The target is a SnoaL-like domain-containing protein from Pseudomonadota: MSDAVTDYDHLLRSNLNRVFNERDPAKREAAIAELFVETPVMFEPTDIVQGRDAISQVAGQLLQKFGADFAFVPIATAVGHHGLARLAWQAGPRGGPVAVTGADVAEIVDGRIARLWVLLDPPT

The starting binder is an antibody Fv, with heavy-chain and light-chain variable domains: VH: QVQLQESGPGLVKPSQTLSLTCSFSGFSLSTMGDAVGWIRQPSGKGLEWLAHIDFQGGKYYNPSLKSRLTISKDTSKNQVSLKITSVTAADTAVYFCAHINHFMRIFDYWGQGTLVTVSS VL: DIQMTQSTSSLSASVGDRVTITCRASQSVKGYLNWYQQKPGKAVKLLIYYAKYLESGVPSRFSGSGSGTDYTLTISSLQQEDFATYFCQQFYGLSFTFGQGTKLEIK

The predicted pose of the binder on its target:
């Protein structure tokens, strides 16, 4: 079987930029349909988010809660193999101080995100 | 809308334990990004952060007071409690509770405060 | 831990004046600094977060600046409703510490 080279970095950066940084629900939902399997699961520290629609709602609520200038920014190239990938990120006001850091860990099936763990670093 | 209200005893004798309750509405402390903290202000003085508790149950204490402080939450009642042991006149202050945006680490909504006097 | 100093405890000014309130940290807080307004009988209000960003609903005459250890809150044209006590607060360290406050009184 030819393993098409999965560009884990492109996939996980696209998730940050086109889903979790996207404030337009229609654009975000189109990106989710491209980047996620049909029945994805996102694991947050205190909640389990089931399905594409729920992921879109959580992303939108997060952006609204933290204000118009809040953005997630990758801090390194993603590392991945055998359908598992990790992308470290930071977040805060665009061009401003870092408010929070963390990582996305994703299980990839057929080039799409099947499960996503959002890992938050403790405050520094 | 987010609202917080402090309740406490008003008057406490020295060496006793001060117990404070914050009742809040407009958010659930089990929801990602929420935290509640306690800040006090002695008369004519500045603000002093005491403790806070986050949506995951993480507890954070002012290091200079840590041995005397206990913070807890009851998410089913939308309440956060603070206990301060072995009080003295130095603990006389207005006590505020406030919502904290856990990720931005800002105190974005405050209660109006409750005065506690420690009198011998 | 990190001490926050507001060297001016009380400041008098007239409506229309430009007012600057300063805050100094005992070590760099790297922009992790907020400004709050306290009026008698009212809840404390967040004005500026991360040294320079205006909270929603706060008038544009308020602005923040600074870096490292030195930070300022500026009111470009003082209004009657602006007399209050102003506090800076750092969140760079493991604990939150506030300045002792600057009371702004209108002449």

The site combines hydrophobic target residues on helices (L62, F66) and strands (F70, V100, L120) with the charged E44 and K65. It also takes in the loop residues P45 and P123 and a stretch rich in proline and glycine, from P93 to A99. Numbering is sequential along each chain and follows no antibody scheme. All structures and effects on binding are computed estimates, untested by experiment. Each mutant is compared with the reference, the best design so far.

The first mutant combines heavy-chain M32W+D34A with light-chain Y49H+G93M. Heavy-chain M32 rests against target E44, P45 and L120 and has a backbone hydrogen bond to target K65, with which D34 forms a salt bridge. Light-chain Y49 grazes target P93, while G93 has no stable contact. Predicted affinity decreases sharply. The binder can no longer be placed reliably on the target, and the loss cannot be assigned to any one swap.

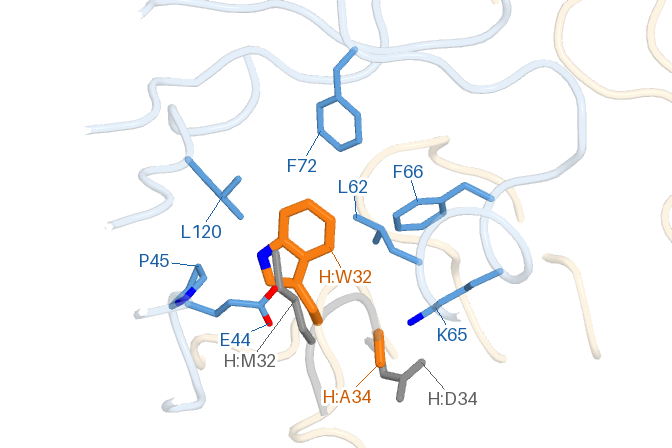
Heavy-chain M32W+D34A near target E44, P45, K65 and L120, with old side chains in gray, new ones in orange and target residues in blue. Each close-up shows one of several predicted models, with close polar atoms joined by dashes; only those that persist from model to model count as bonds in the text.

Heavy-chain R105H changes a CDR-H3 arginine that lies against target P123. The mutant is a poorer predicted binder, with no well-defined binding mode. Histidine is shorter and mostly neutral, so the arginine's reach or charge may matter.

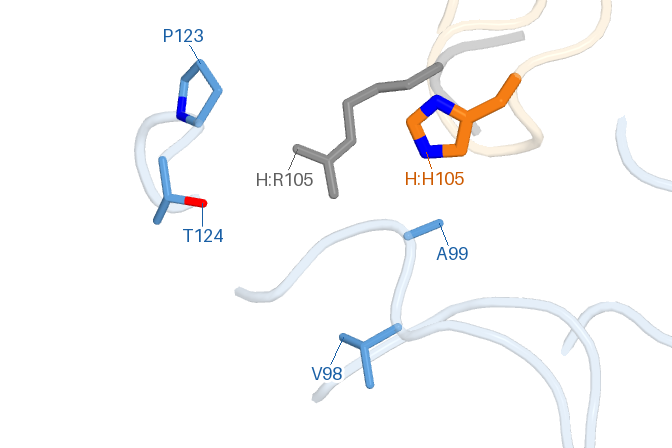
Heavy-chain R105H with target V98, A99, P123 and T124.

Light-chain G93T adds a side chain at a CDR-L3 position without lasting target contact. Predicted affinity decreases, and the binder's placement becomes uncertain. Contacts do not explain this; perhaps the loop needs a backbone shape that is easier for glycine than for branched threonine.

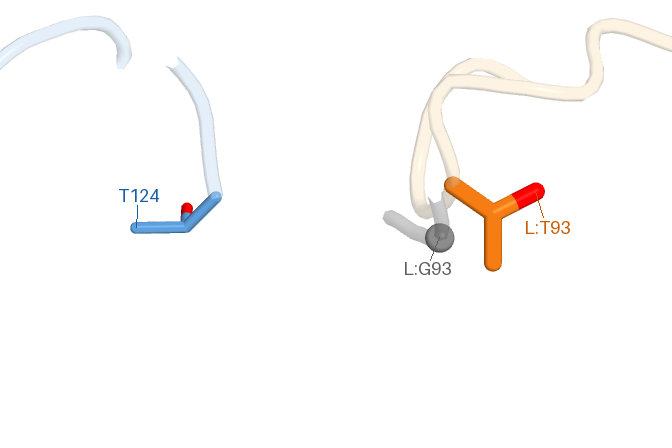
Light-chain G93T with target T124.

Heavy-chain D34A, now alone, replaces the CDR-H1 aspartate paired with target K65. The result is a far poorer predicted binder that finds no clear orientation. Alanine cannot balance the lysine's charge, which suggests that the salt bridge anchors the complex. This swap could by itself account for the first mutant's loss.

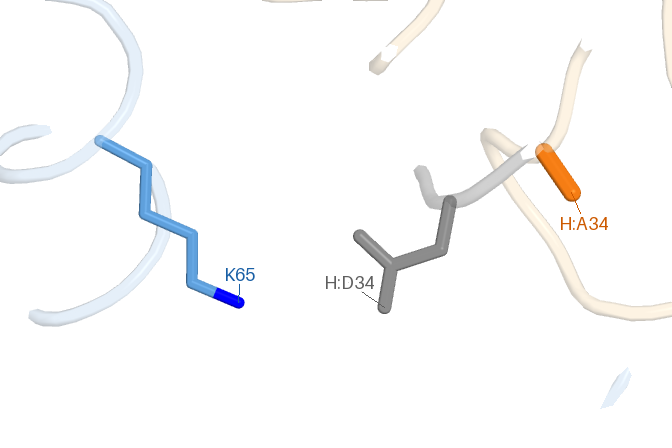
Heavy-chain D34A with target K65.

The next mutant joins heavy-chain D34N+M104L+I106V to light-chain Y53F. In the heavy chain, D34 pairs with target K65, M104 contacts target F70 and P93, and I106 has no regular target partner. Light-chain Y53 lies on target P93 and G96 and hydrogen-bonds to the backbone of R94. Predicted affinity decreases greatly, and no dependable complex emerges. Asparagine keeps aspartate's size without its charge, so the missing salt bridge is a plausible cause, though it is not isolated here.

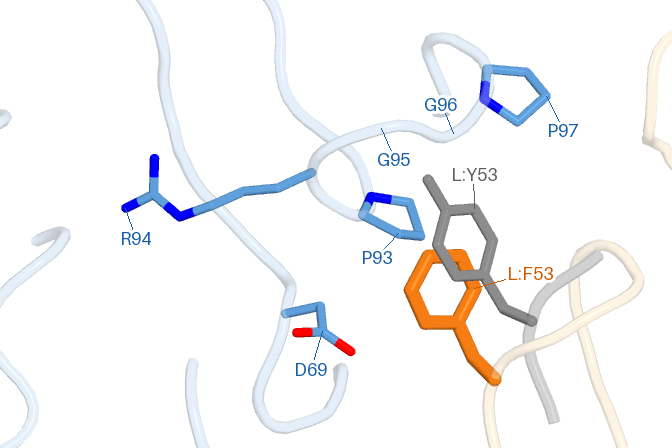
Light-chain Y53F with target D69 and P93 through P97.

Heavy-chain G33Y+R105I comes with light-chain Y50I+Y53S. Heavy-chain G33 brushes target K65, and R105 meets target P123. Light-chain Y50 covers target P93, P97 and A99, while Y53 engages target P93, R94 and G96. This is a much poorer predicted binder, with no trustworthy placement. Losing both aromatic rings may leave the target's proline-rich stretch uncovered, although the heavy-chain swaps could also contribute.

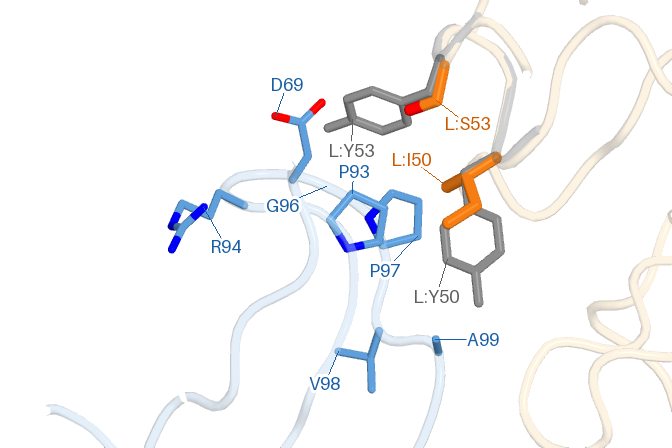
Light-chain Y50I+Y53S, with the mutant laid onto the earlier design's pose, beside target P93, R94, G96, P97 and A99.

Heavy-chain H102F is paired with light-chain E55Q. The histidine only just reaches target P123, and the glutamate has no consistent target contact. Predicted affinity increases, and this mutant replaces the starting design as the reference. Heavy-chain F102 now sits against target P123, while light-chain Q55 stays unengaged. A nonpolar aromatic face suits a proline ring and may explain the gain, but removing the glutamate's charge could play a part.

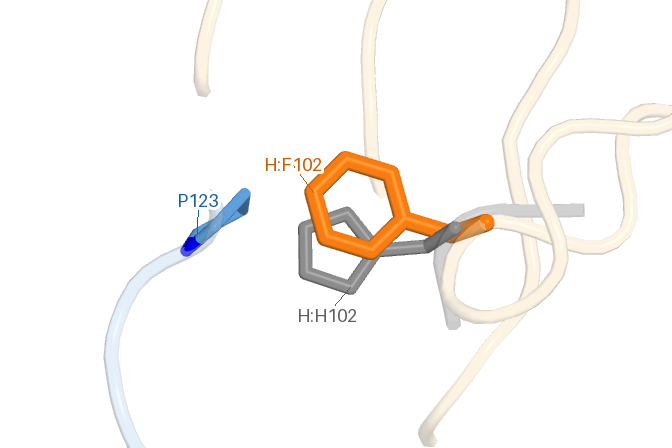
Heavy-chain H102F with target P123.

Light-chain Y49H alters a framework tyrosine that, in this reference, skims target G67, A68, D69 and P93. The mutant is a poorer predicted binder. Histidine keeps none of these contacts consistently, suggesting that the larger, less polar ring usefully fills this edge of the interface.

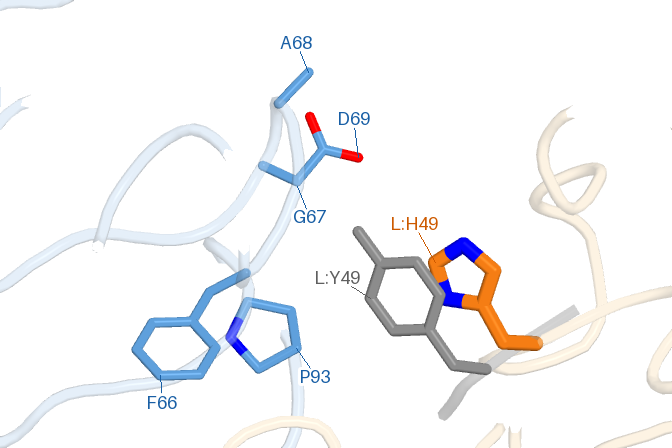
Light-chain Y49H with target F66 through D69 and P93.

Light-chain K30W replaces a CDR-L1 lysine in glancing contact with target P97. Predicted affinity decreases steeply, and the complex becomes ill defined. So faint a contact does not explain the size of the loss; the added bulk or lost charge may be responsible.

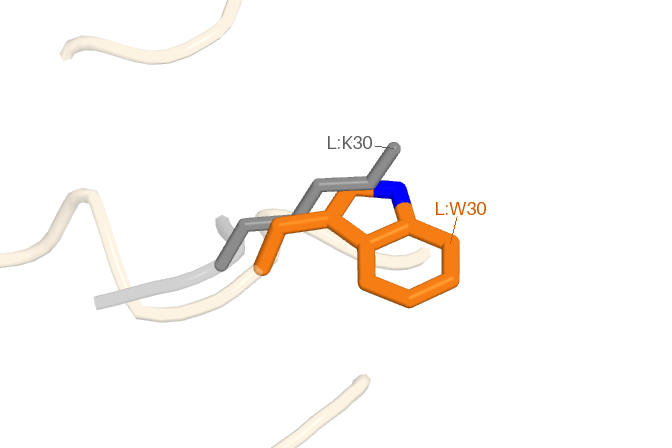
Light-chain K30W, with no target residue close enough to be drawn.

Light-chain F91N puts a small polar side chain in place of a CDR-L3 phenylalanine that has no persistent target contact. It is a better predicted binder and becomes the reference. The asparagine does not engage the target either, and light-chain Y53 loses its hydrogen bond to the backbone of target R94. The contacts offer no reason for the gain, which may come indirectly from how the binder's loops settle.

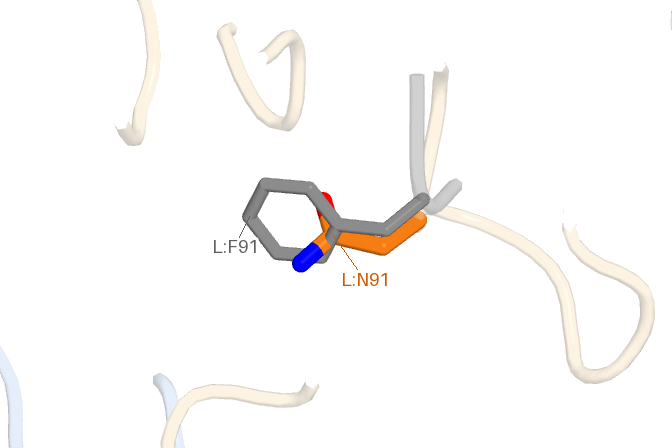
Light-chain F91N, with no target residue near enough to show.

Light-chain Y53F, this time alone, removes the hydroxyl from a tyrosine that now rests on target P93. Predicted affinity increases, and the swap is carried forward. The phenylalanine contacts target P93 and G96, and neighboring light-chain K52 gains a hydrogen bond to the backbone of target G95. With the bond to target R94 already gone, the hydroxyl is probably dispensable, and the plain ring may fit closer to the loop. A useful swap can thus be hidden in an unfavorable combination, as this one is in the mutant containing heavy-chain D34N, though the reference also differs.

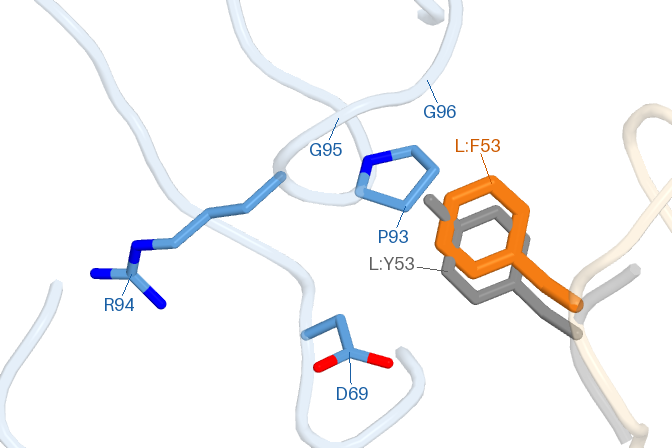
Light-chain Y53F with target D69, P93, R94, G95 and G96.

Heavy-chain Y60V accompanies light-chain Y50V. The heavy-chain tyrosine grazes target P123, whereas the light-chain one lies across target P93, P97 and A99. The mutant is a far poorer predicted binder. Heavy-chain V60 has no stable contact, light-chain V50 only brushes target D69 and P93, and the binder shifts. Heavy-chain F103 picks up target F70, and light-chain Y32 gains packing and a hydrogen bond with target G96, but heavy-chain M32, F55 and Q56 lose target E44, T46 and P45, respectively. Valine is probably too small to span the prolines from light-chain position 50, although neither swap is tested alone.

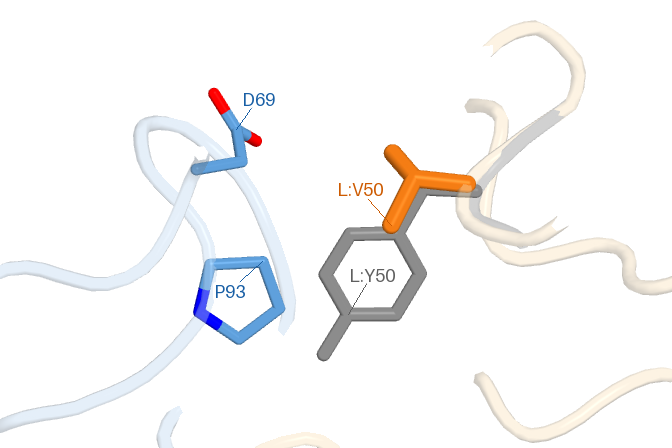
Light-chain Y50V, with the old binder laid onto the new pose, beside target D69 and P93.

Heavy-chain I100M+M104L+I106T is combined with light-chain N91V. Of the old residues, only heavy-chain M104 regularly touches the target, at F70 and P93. Predicted affinity increases, so all four swaps enter the reference. Heavy-chain L104 nestles against target F66 and F70, and the other new side chains make no lasting target contact. Elsewhere, heavy-chain Y60 gains target P123 and light-chain F53 gains target D69, while heavy-chain Q56 loses target T46 and light-chain L94 loses target T124. Leucine may fit the phenylalanine patch well, but repacking within the binder could matter as much.

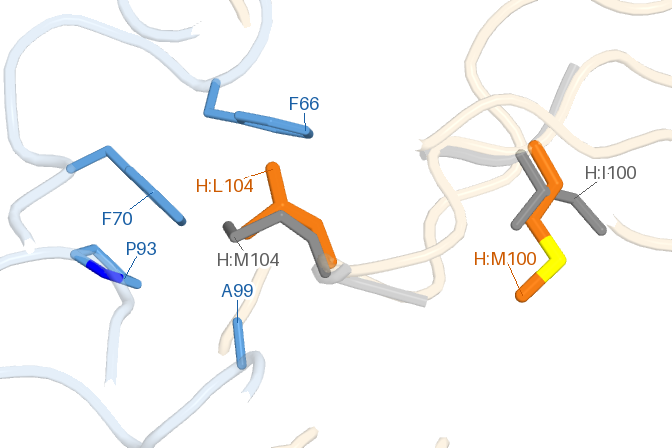
Heavy-chain I100M+M104L with target F66, F70, P93 and A99.

Another mutant carries heavy-chain M32F+L104I and light-chain K30S+F53Y. Heavy-chain M32 contacts target E44, L62 and L120, with its backbone bond to K65, and L104 meets target F66 and F70. Light-chain K30 skims target P97, and F53 lies on target D69, P93 and G96. There is a large decrease in predicted affinity. Heavy-chain F32 trades target E44 for P45, while I104 only grazes target F66, F70 and A99. Light-chain S30 still skims target P97. Light-chain Y53 regains the bond to target R94 but leaves G96, and light-chain K52 loses its bond to target G95. Isoleucine branches nearer the backbone than leucine and may fill the patch less well, though any of these swaps could share the blame.

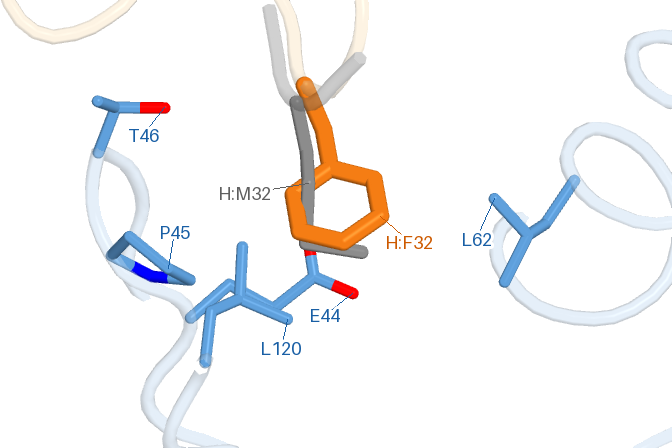
Heavy-chain M32F with target E44, P45, T46, L62 and L120.

Light-chain Y49F takes the hydroxyl off the framework tyrosine, which by now rests against target P93. Predicted affinity is essentially unchanged, and the reference keeps tyrosine. Phenylalanine makes the same contact. Taken with the earlier histidine swap, this suggests that a six-membered ring matters here more than the hydroxyl.

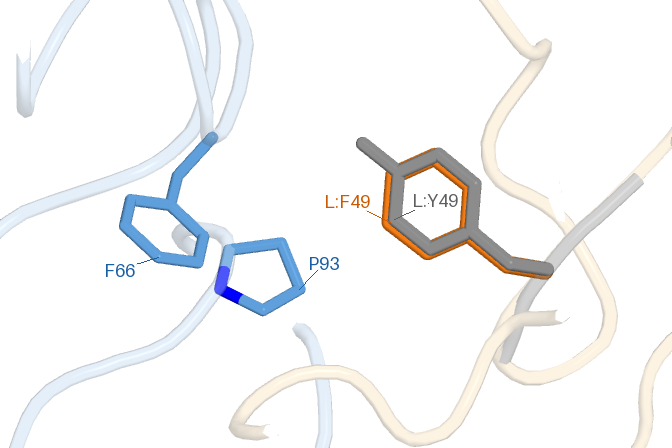
Light-chain Y49F with target F66 and P93.

The best design overall differs from the start by heavy-chain I100M+H102F+M104L+I106T and light-chain Y53F+E55Q+F91V. It is a far better predicted binder, with a confidently modeled interface.

Its sequence is: VH: QVQLQESGPGLVKPSQTLSLTCSFSGFSLSTMGDAVGWIRQPSGKGLEWLAHIDFQGGKYYNPSLKSRLTISKDTSKNQVSLKITSVTAADTAVYFCAHMNFFLRTFDYWGQGTLVTVSS VL: DIQMTQSTSSLSASVGDRVTITCRASQSVKGYLNWYQQKPGKAVKLLIYYAKFLQSGVPSRFSGSGSGTDYTLTISSLQQEDFATYFCQQVYGLSFTFGQGTKLEIK

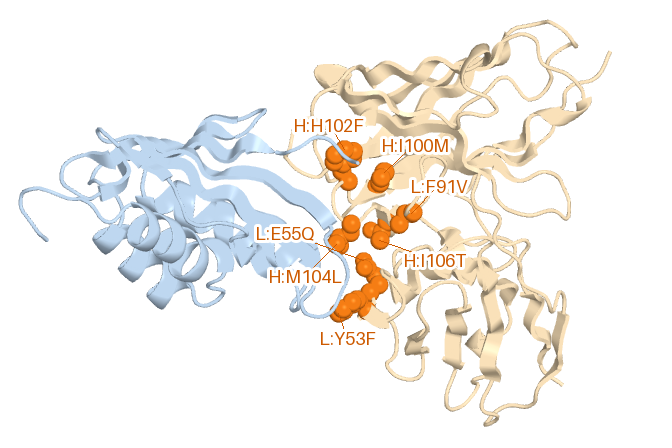
The whole final complex, with the target in pale blue, the binder in pale orange and the side chains that differ from the start as orange spheres.

Against this target, the predictions favor a broad hydrophobic interface supported by a salt bridge. In the heavy chain, that means aspartate at 34 for target K65, with M32, F55 and F103 covering the surface around target L120. They also favor designs with phenylalanine at heavy-chain 102, against target P123, and leucine at 104, against target F66 and F70, though both arrive alongside other swaps.

In the light chain, the predictions favor aromatic rings at 32, 49, 50 and 53 along the target's proline-rich stretch, with hydrogen bonds to its backbone at G95 and V98. Position 49 accepts tyrosine or phenylalanine, 53 prefers phenylalanine once the bond to target R94 is gone, and 91 does better with asparagine or valine than with phenylalanine.

The changes to avoid are removing the charge at heavy-chain 34, shrinking the light-chain rings at 49 and probably 50, and the swaps heavy-chain R105H and light-chain K30W or G93T. Those last two show that a position with little target contact can still matter for predicted affinity.